# Substitutions in a minibinder against a DUF721 protein

The target was a DUF721 domain-containing protein from Chromatiales.

Target sequence: MLAGNDLSQLVLRAREAGELDARVRTLLPDELAAHVTGAVLHEHTVVILADSAAWATRIRFHAPELVARLAPRYDGAVTRVHVKVRPTR

Starting binder sequence: MKKKKLSKKERREILAELWRMPLRALGFSKEVINRIVSLYAETGDAEKAIEAVEQDGLIPPSIAYLLEMYMEEIEASV

Every structure and outcome here was predicted by computer, and none was measured experimentally.

## Trial 1: Position 66

Substituting L to F at position 66, in the binder's fourth helix, lowered computed binding. Leucine had packed against target R13, A14 and V40, whereas the phenylalanine variant could not be placed confidently on the target. The rigid ring may have fitted that space poorly.

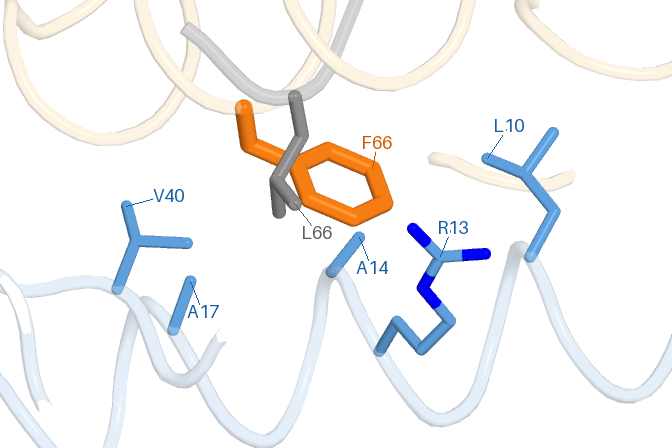
L to F at position 66, with the old side chain gray, the new one orange, and target L10, R13, A14, A17 and V40 blue. The close-ups each come from a single predicted structure, whose polar contacts are dashed; the text goes by what most predictions agree on, which may be fewer bonds.

## Trial 2: Position 29

With S to P at position 29, computed binding stayed about level. Neither residue made lasting contact with the target from this binder loop, and the starting design remained the incumbent.

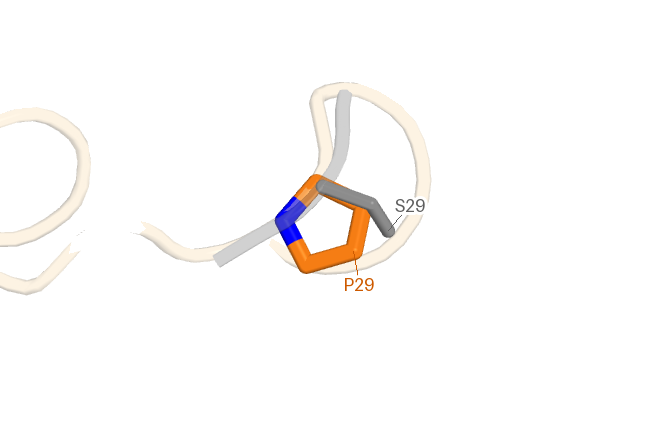
S to P at position 29, with no target residue close enough to draw.

## Trial 3: Position 54

The design with E to K at position 54, in the third helix, was predicted to bind more weakly. Glutamate had formed a salt bridge with target R86. Lysine gave no reliable binding arrangement, plausibly because a positive side chain could not replace that pairing.

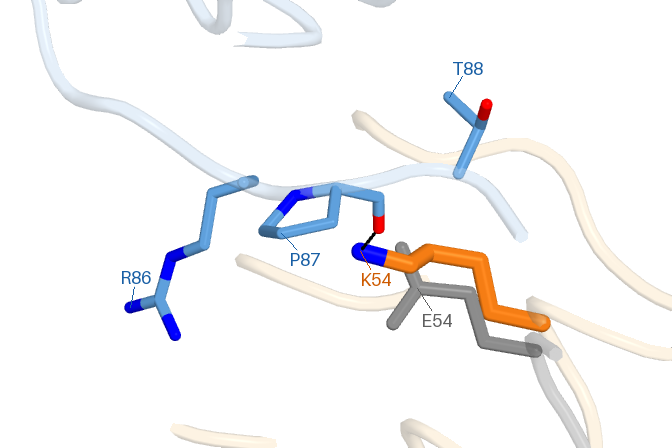
E to K at position 54, with target R86, P87 and T88.

## Trial 4: Position 54

Computed binding also went down for Y in place of E at position 54. Tyrosine offered a ring and a hydroxyl but no negative charge for target R86, and the modelled complex was uncertain. Losing the salt bridge could explain both results, even without charge repulsion.

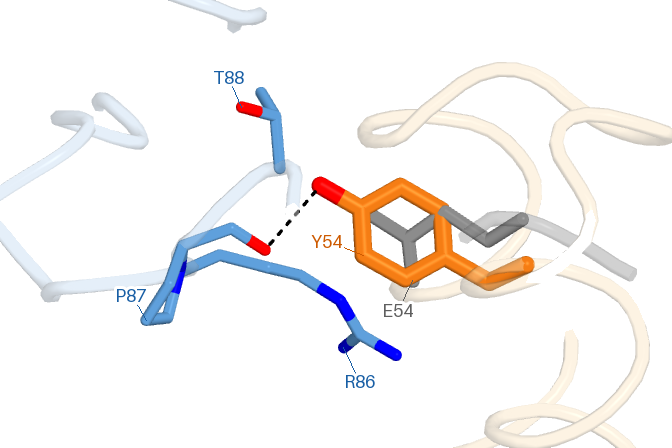
E to Y at position 54, with target R86, P87 and T88.

## Trial 5: Position 51

Changing E to R at position 51, in the third helix, raised computed binding and made a new incumbent. Glutamate had only grazed target R86. Arginine lay against that residue and hydrogen-bonded to the backbone of target P87. These contacts apparently outweighed the cost of bringing like charges together.

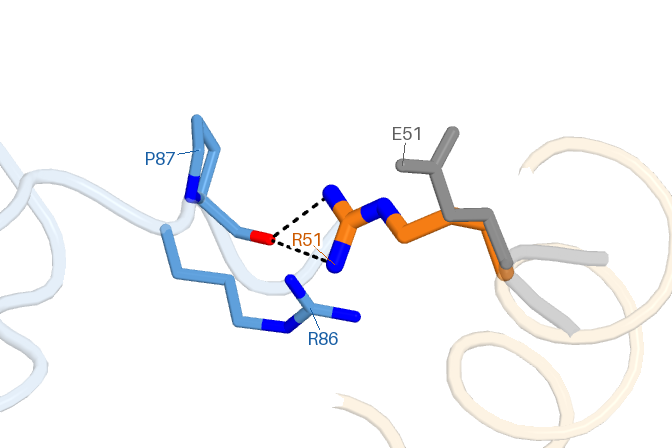
E to R at position 51, with target R86 and P87.

## Trial 6: Position 66

After L to S at position 66, the design was expected to be a much weaker binder. No dependable complex emerged. Small, polar serine probably could not cover the surface that leucine had occupied on target R13, A14 and V40.

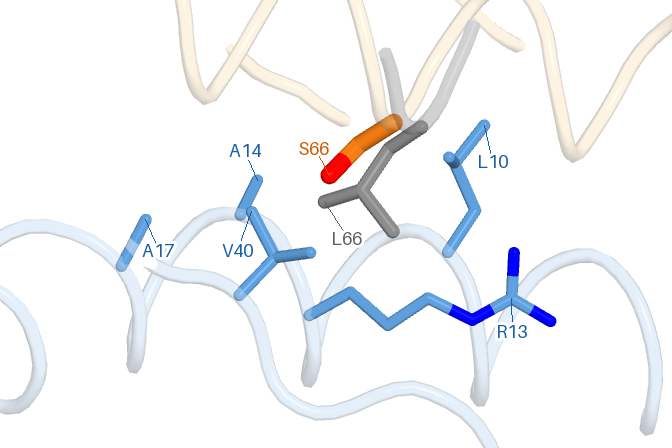
L to S at position 66, with target L10, R13, A14, A17 and V40.

## Trial 7: Position 68

Computed binding fell with E to R at position 68, in the fourth helix. Like binder E54, this glutamate had formed a salt bridge with target R86, while arginine found no steady partner. The charge reversal that helped at position 51 here removed an existing ion pair, which likely explained the difference.

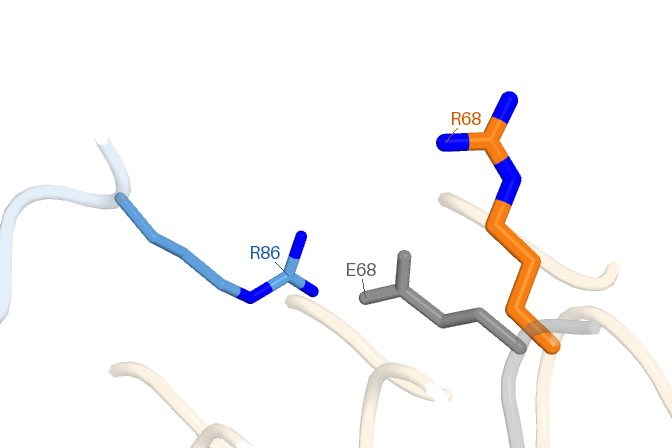
E to R at position 68, with target R86.

## Trial 8: Position 74

Substituting I to V at position 74, late in the fourth helix, left computed binding essentially unchanged. Isoleucine had rested against target L2, and the shorter valine did not maintain that contact. The loss seemed to matter little, and the incumbent kept I74.

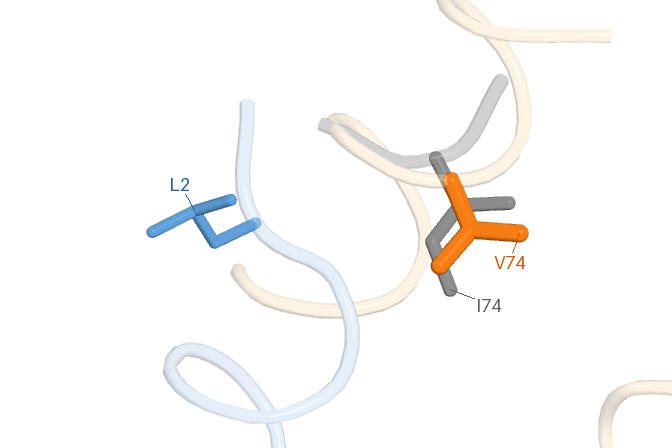
I to V at position 74, with target L2.

## Trial 9: Position 54

With E to D at position 54, the binder was predicted to bind more weakly, and its placement became uncertain. Aspartate kept the negative charge on a side chain one carbon shorter. This suggested that the salt bridge to target R86 needed glutamate's reach as well as its charge.

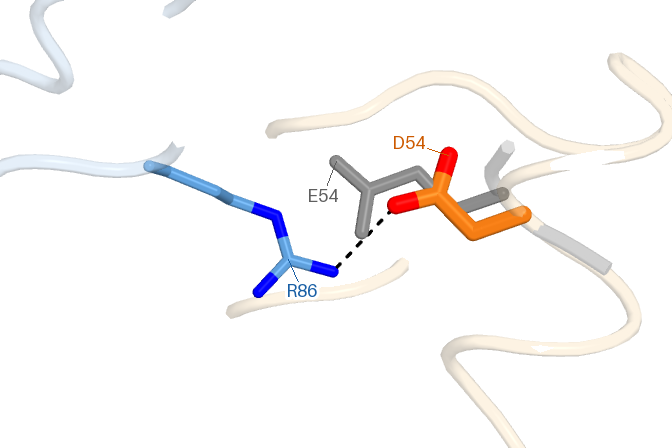
E to D at position 54, with target R86.

## Trial 10: Position 66

Changing L to W at position 66 sent computed binding sharply down. Leucine's packing on target R13, A14 and V40 gave way to a complex too uncertain to interpret. Tryptophan was presumably too bulky, so hydrophobicity alone did not seem sufficient.

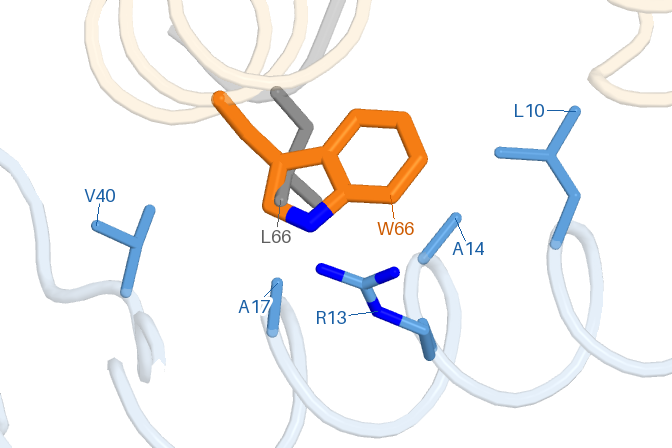
L to W at position 66, with target L10, R13, A14, A17 and V40.

## Trial 11: Position 66

The substitution L to F at position 66, now in the incumbent carrying R51, was again expected to give a weaker binder. As before, no trustworthy arrangement was found. The added contacts near target R86 evidently did not compensate for replacing leucine.

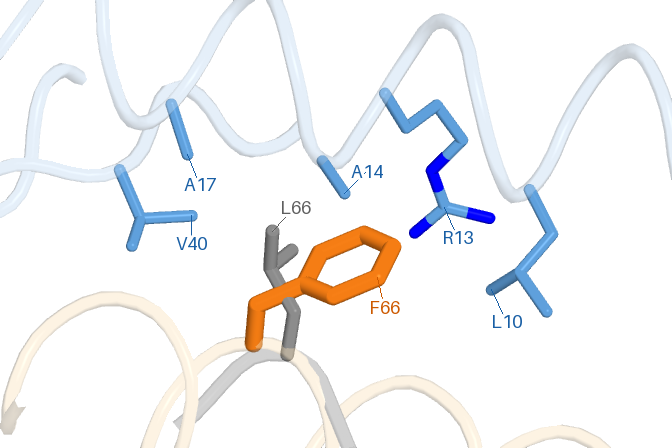
L to F at position 66, with target L10, R13, A14, A17 and V40.

## Trial 12: Position 23

The variant with L to A at position 23, in the first helix, was predicted to bind far more tightly and became the incumbent. Neither residue consistently touched the target. Elsewhere, binder Y65 gained packing against target R86, and binder L26 lost contact with target V11. The smaller side chain may have let the binder's helices settle differently, but the contacts did not explain so large a gain.

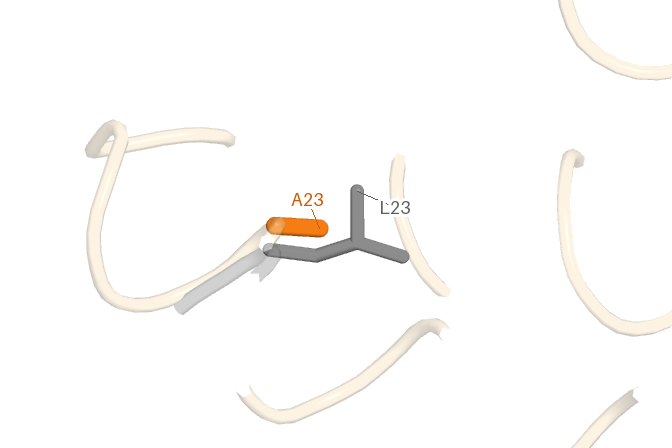
L to A at position 23, with no target residue close enough to draw.

## Trial 13: Position 55

Computed binding hardly moved with Q to H at position 55, in the third helix. In the incumbent, glutamine only brushed target P87, T88 and R89. Histidine packed against R89, the target's last residue, without clear benefit and was not retained.

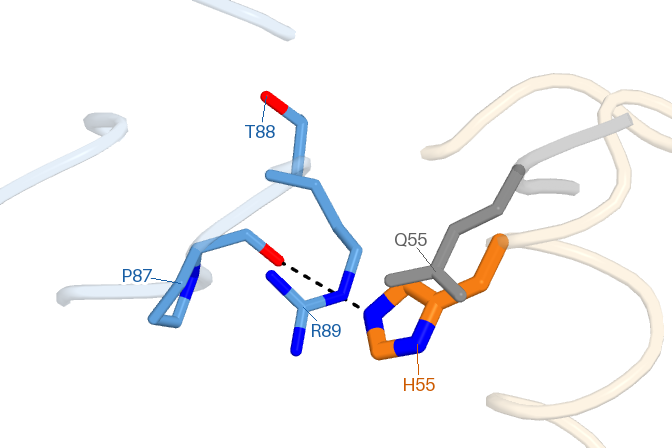
Q to H at position 55, with target P87, T88 and R89.

## Trial 14: Position 51

Reverting R to E at position 51 brought computed binding down. The packing on target R86 and the hydrogen bond to target P87 disappeared, and glutamate formed nothing lasting despite its complementary charge. Arginine thus still mattered in the binder carrying A23, and it stayed.

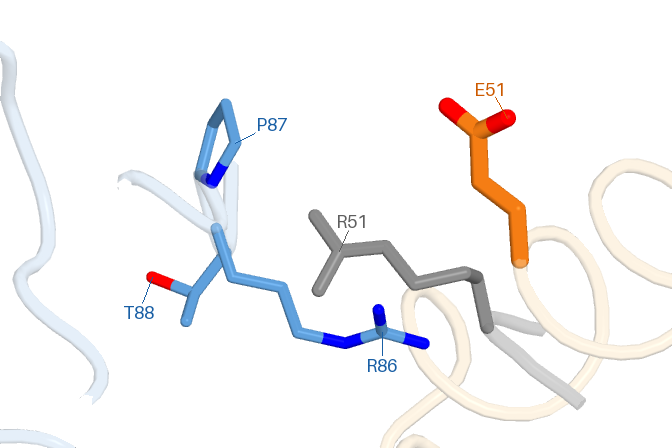
R to E at position 51, with target R86, P87 and T88.

## Trial 15: Position 73

With E to K at position 73, in the fourth helix, the design was expected to be a stronger binder and took over as incumbent. Glutamate had lacked a steady target partner. Lysine formed a salt bridge with target D6 and packed against target L2, which binder Y70 now also contacted. Its charged tip and hydrocarbon stem seemed well matched to these acidic and nonpolar neighbours.

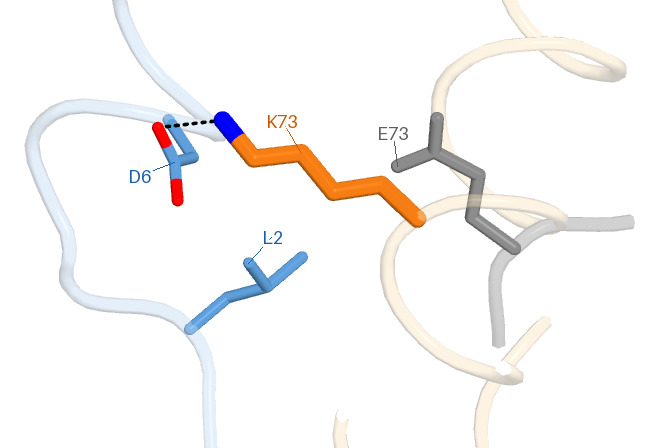
E to K at position 73, with target L2 and D6.

## Trial 16: Position 77

Substituting S to K at position 77, near the binder's C-terminus, made no real difference to computed binding and was not carried forward. Serine had scarcely reached target M1, while lysine packed on target L2 and paired with target D6. Binder K73 already engaged both, so the new contacts may have been redundant.

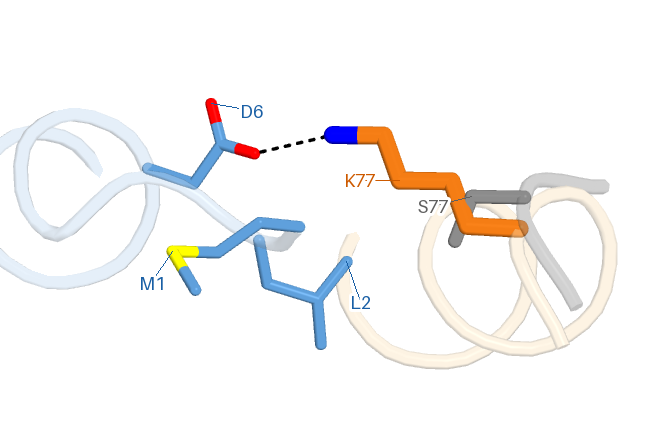
S to K at position 77, with target M1, L2 and D6.

## Trial 17: Position 22

Computed binding dropped steeply after P to M at position 22, in the first helix. Proline had lightly touched target L7 and L10, and methionine packed against L10. However, binder M21 lost target L7 as binder A25 gained it, and binder Y70 exchanged target L2 and L7 for Q9. Proline may have maintained a local shape that supported the surrounding packing.

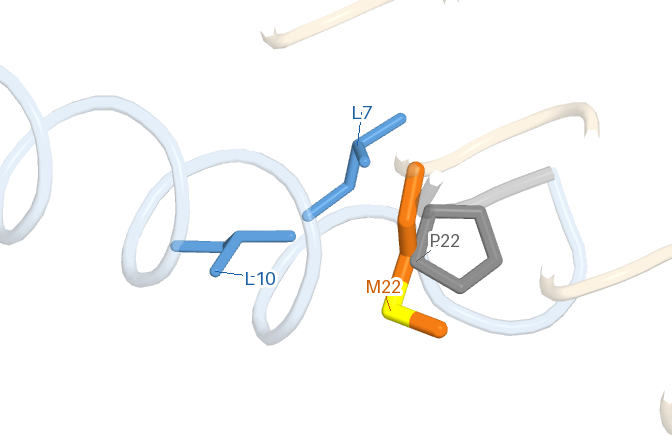
P to M at position 22, with target L7 and L10.

## Trial 18: Position 66

The design with L to E at position 66 was predicted to bind more weakly. Glutamate kept the packing on target R13 and V40, formed a salt bridge with R13, and both packed against and hydrogen-bonded to target H42. Contact with target A14 vanished, binder Y70 lost target L2, and binder A25 gained target L7. The new polar bonds probably did not repay the cost of placing a charge on a partly nonpolar patch.

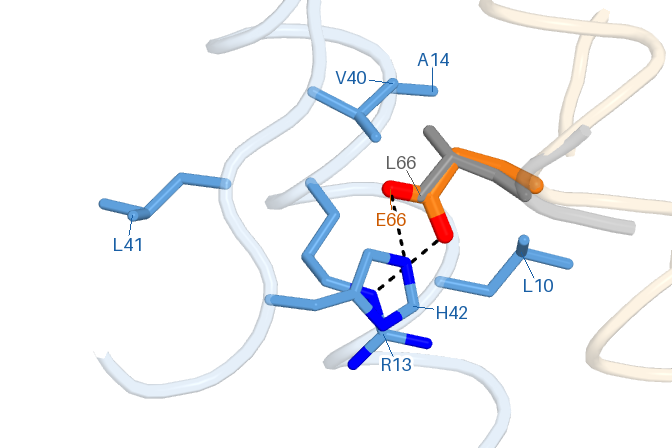
L to E at position 66, with target L10, R13, A14, V40, L41 and H42.

## The best design and what the target favored

The best design combined L to A at position 23, E to R at position 51 and E to K at position 73. Its interface was modelled confidently, and it was predicted to bind far more tightly than the start.

Final binder sequence: MKKKKLSKKERREILAELWRMPARALGFSKEVINRIVSLYAETGDAEKAIRAVEQDGLIPPSIAYLLEMYMEKIEASV

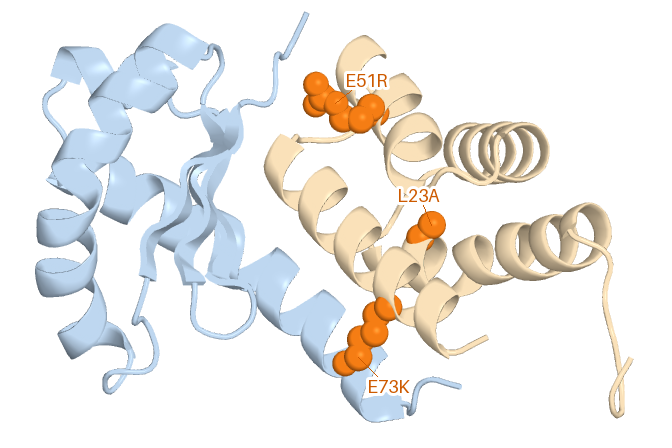
The whole final complex, with the target pale blue, the binder pale orange and side chains that differ from the start as orange spheres.

The predictions favored a medium-sized aliphatic side chain at binder position 66, where leucine met target R13, A14 and V40. Along the same helix, binder I63 packed on target A14, binder Y65 on target V40, V47, L49, K84 and R86, and binder Y70 on target L2, D6, L7 and L10. Binder M21 and L26 covered target L7 and L10, respectively. Apart from L66, these residues were never substituted, so their preferences remained untested.

Around target R86, the predictions favored binder glutamates at 54 and 68, plus an arginine at 51 that reached the target backbone. Near target L2 and D6, they favored lysine at binder position 73. In the binder's first helix, alanine was preferred at 23 and proline at 22, perhaps for reasons of shape.

The substitutions to avoid, by these predictions, were aromatic, small polar or acidic residues at 66, shortening or removing the acid at 54, reversing the favored charges at 51 or 68, and methionine at 22. Extra contacts at 55 or 77 were not enough to raise computed binding.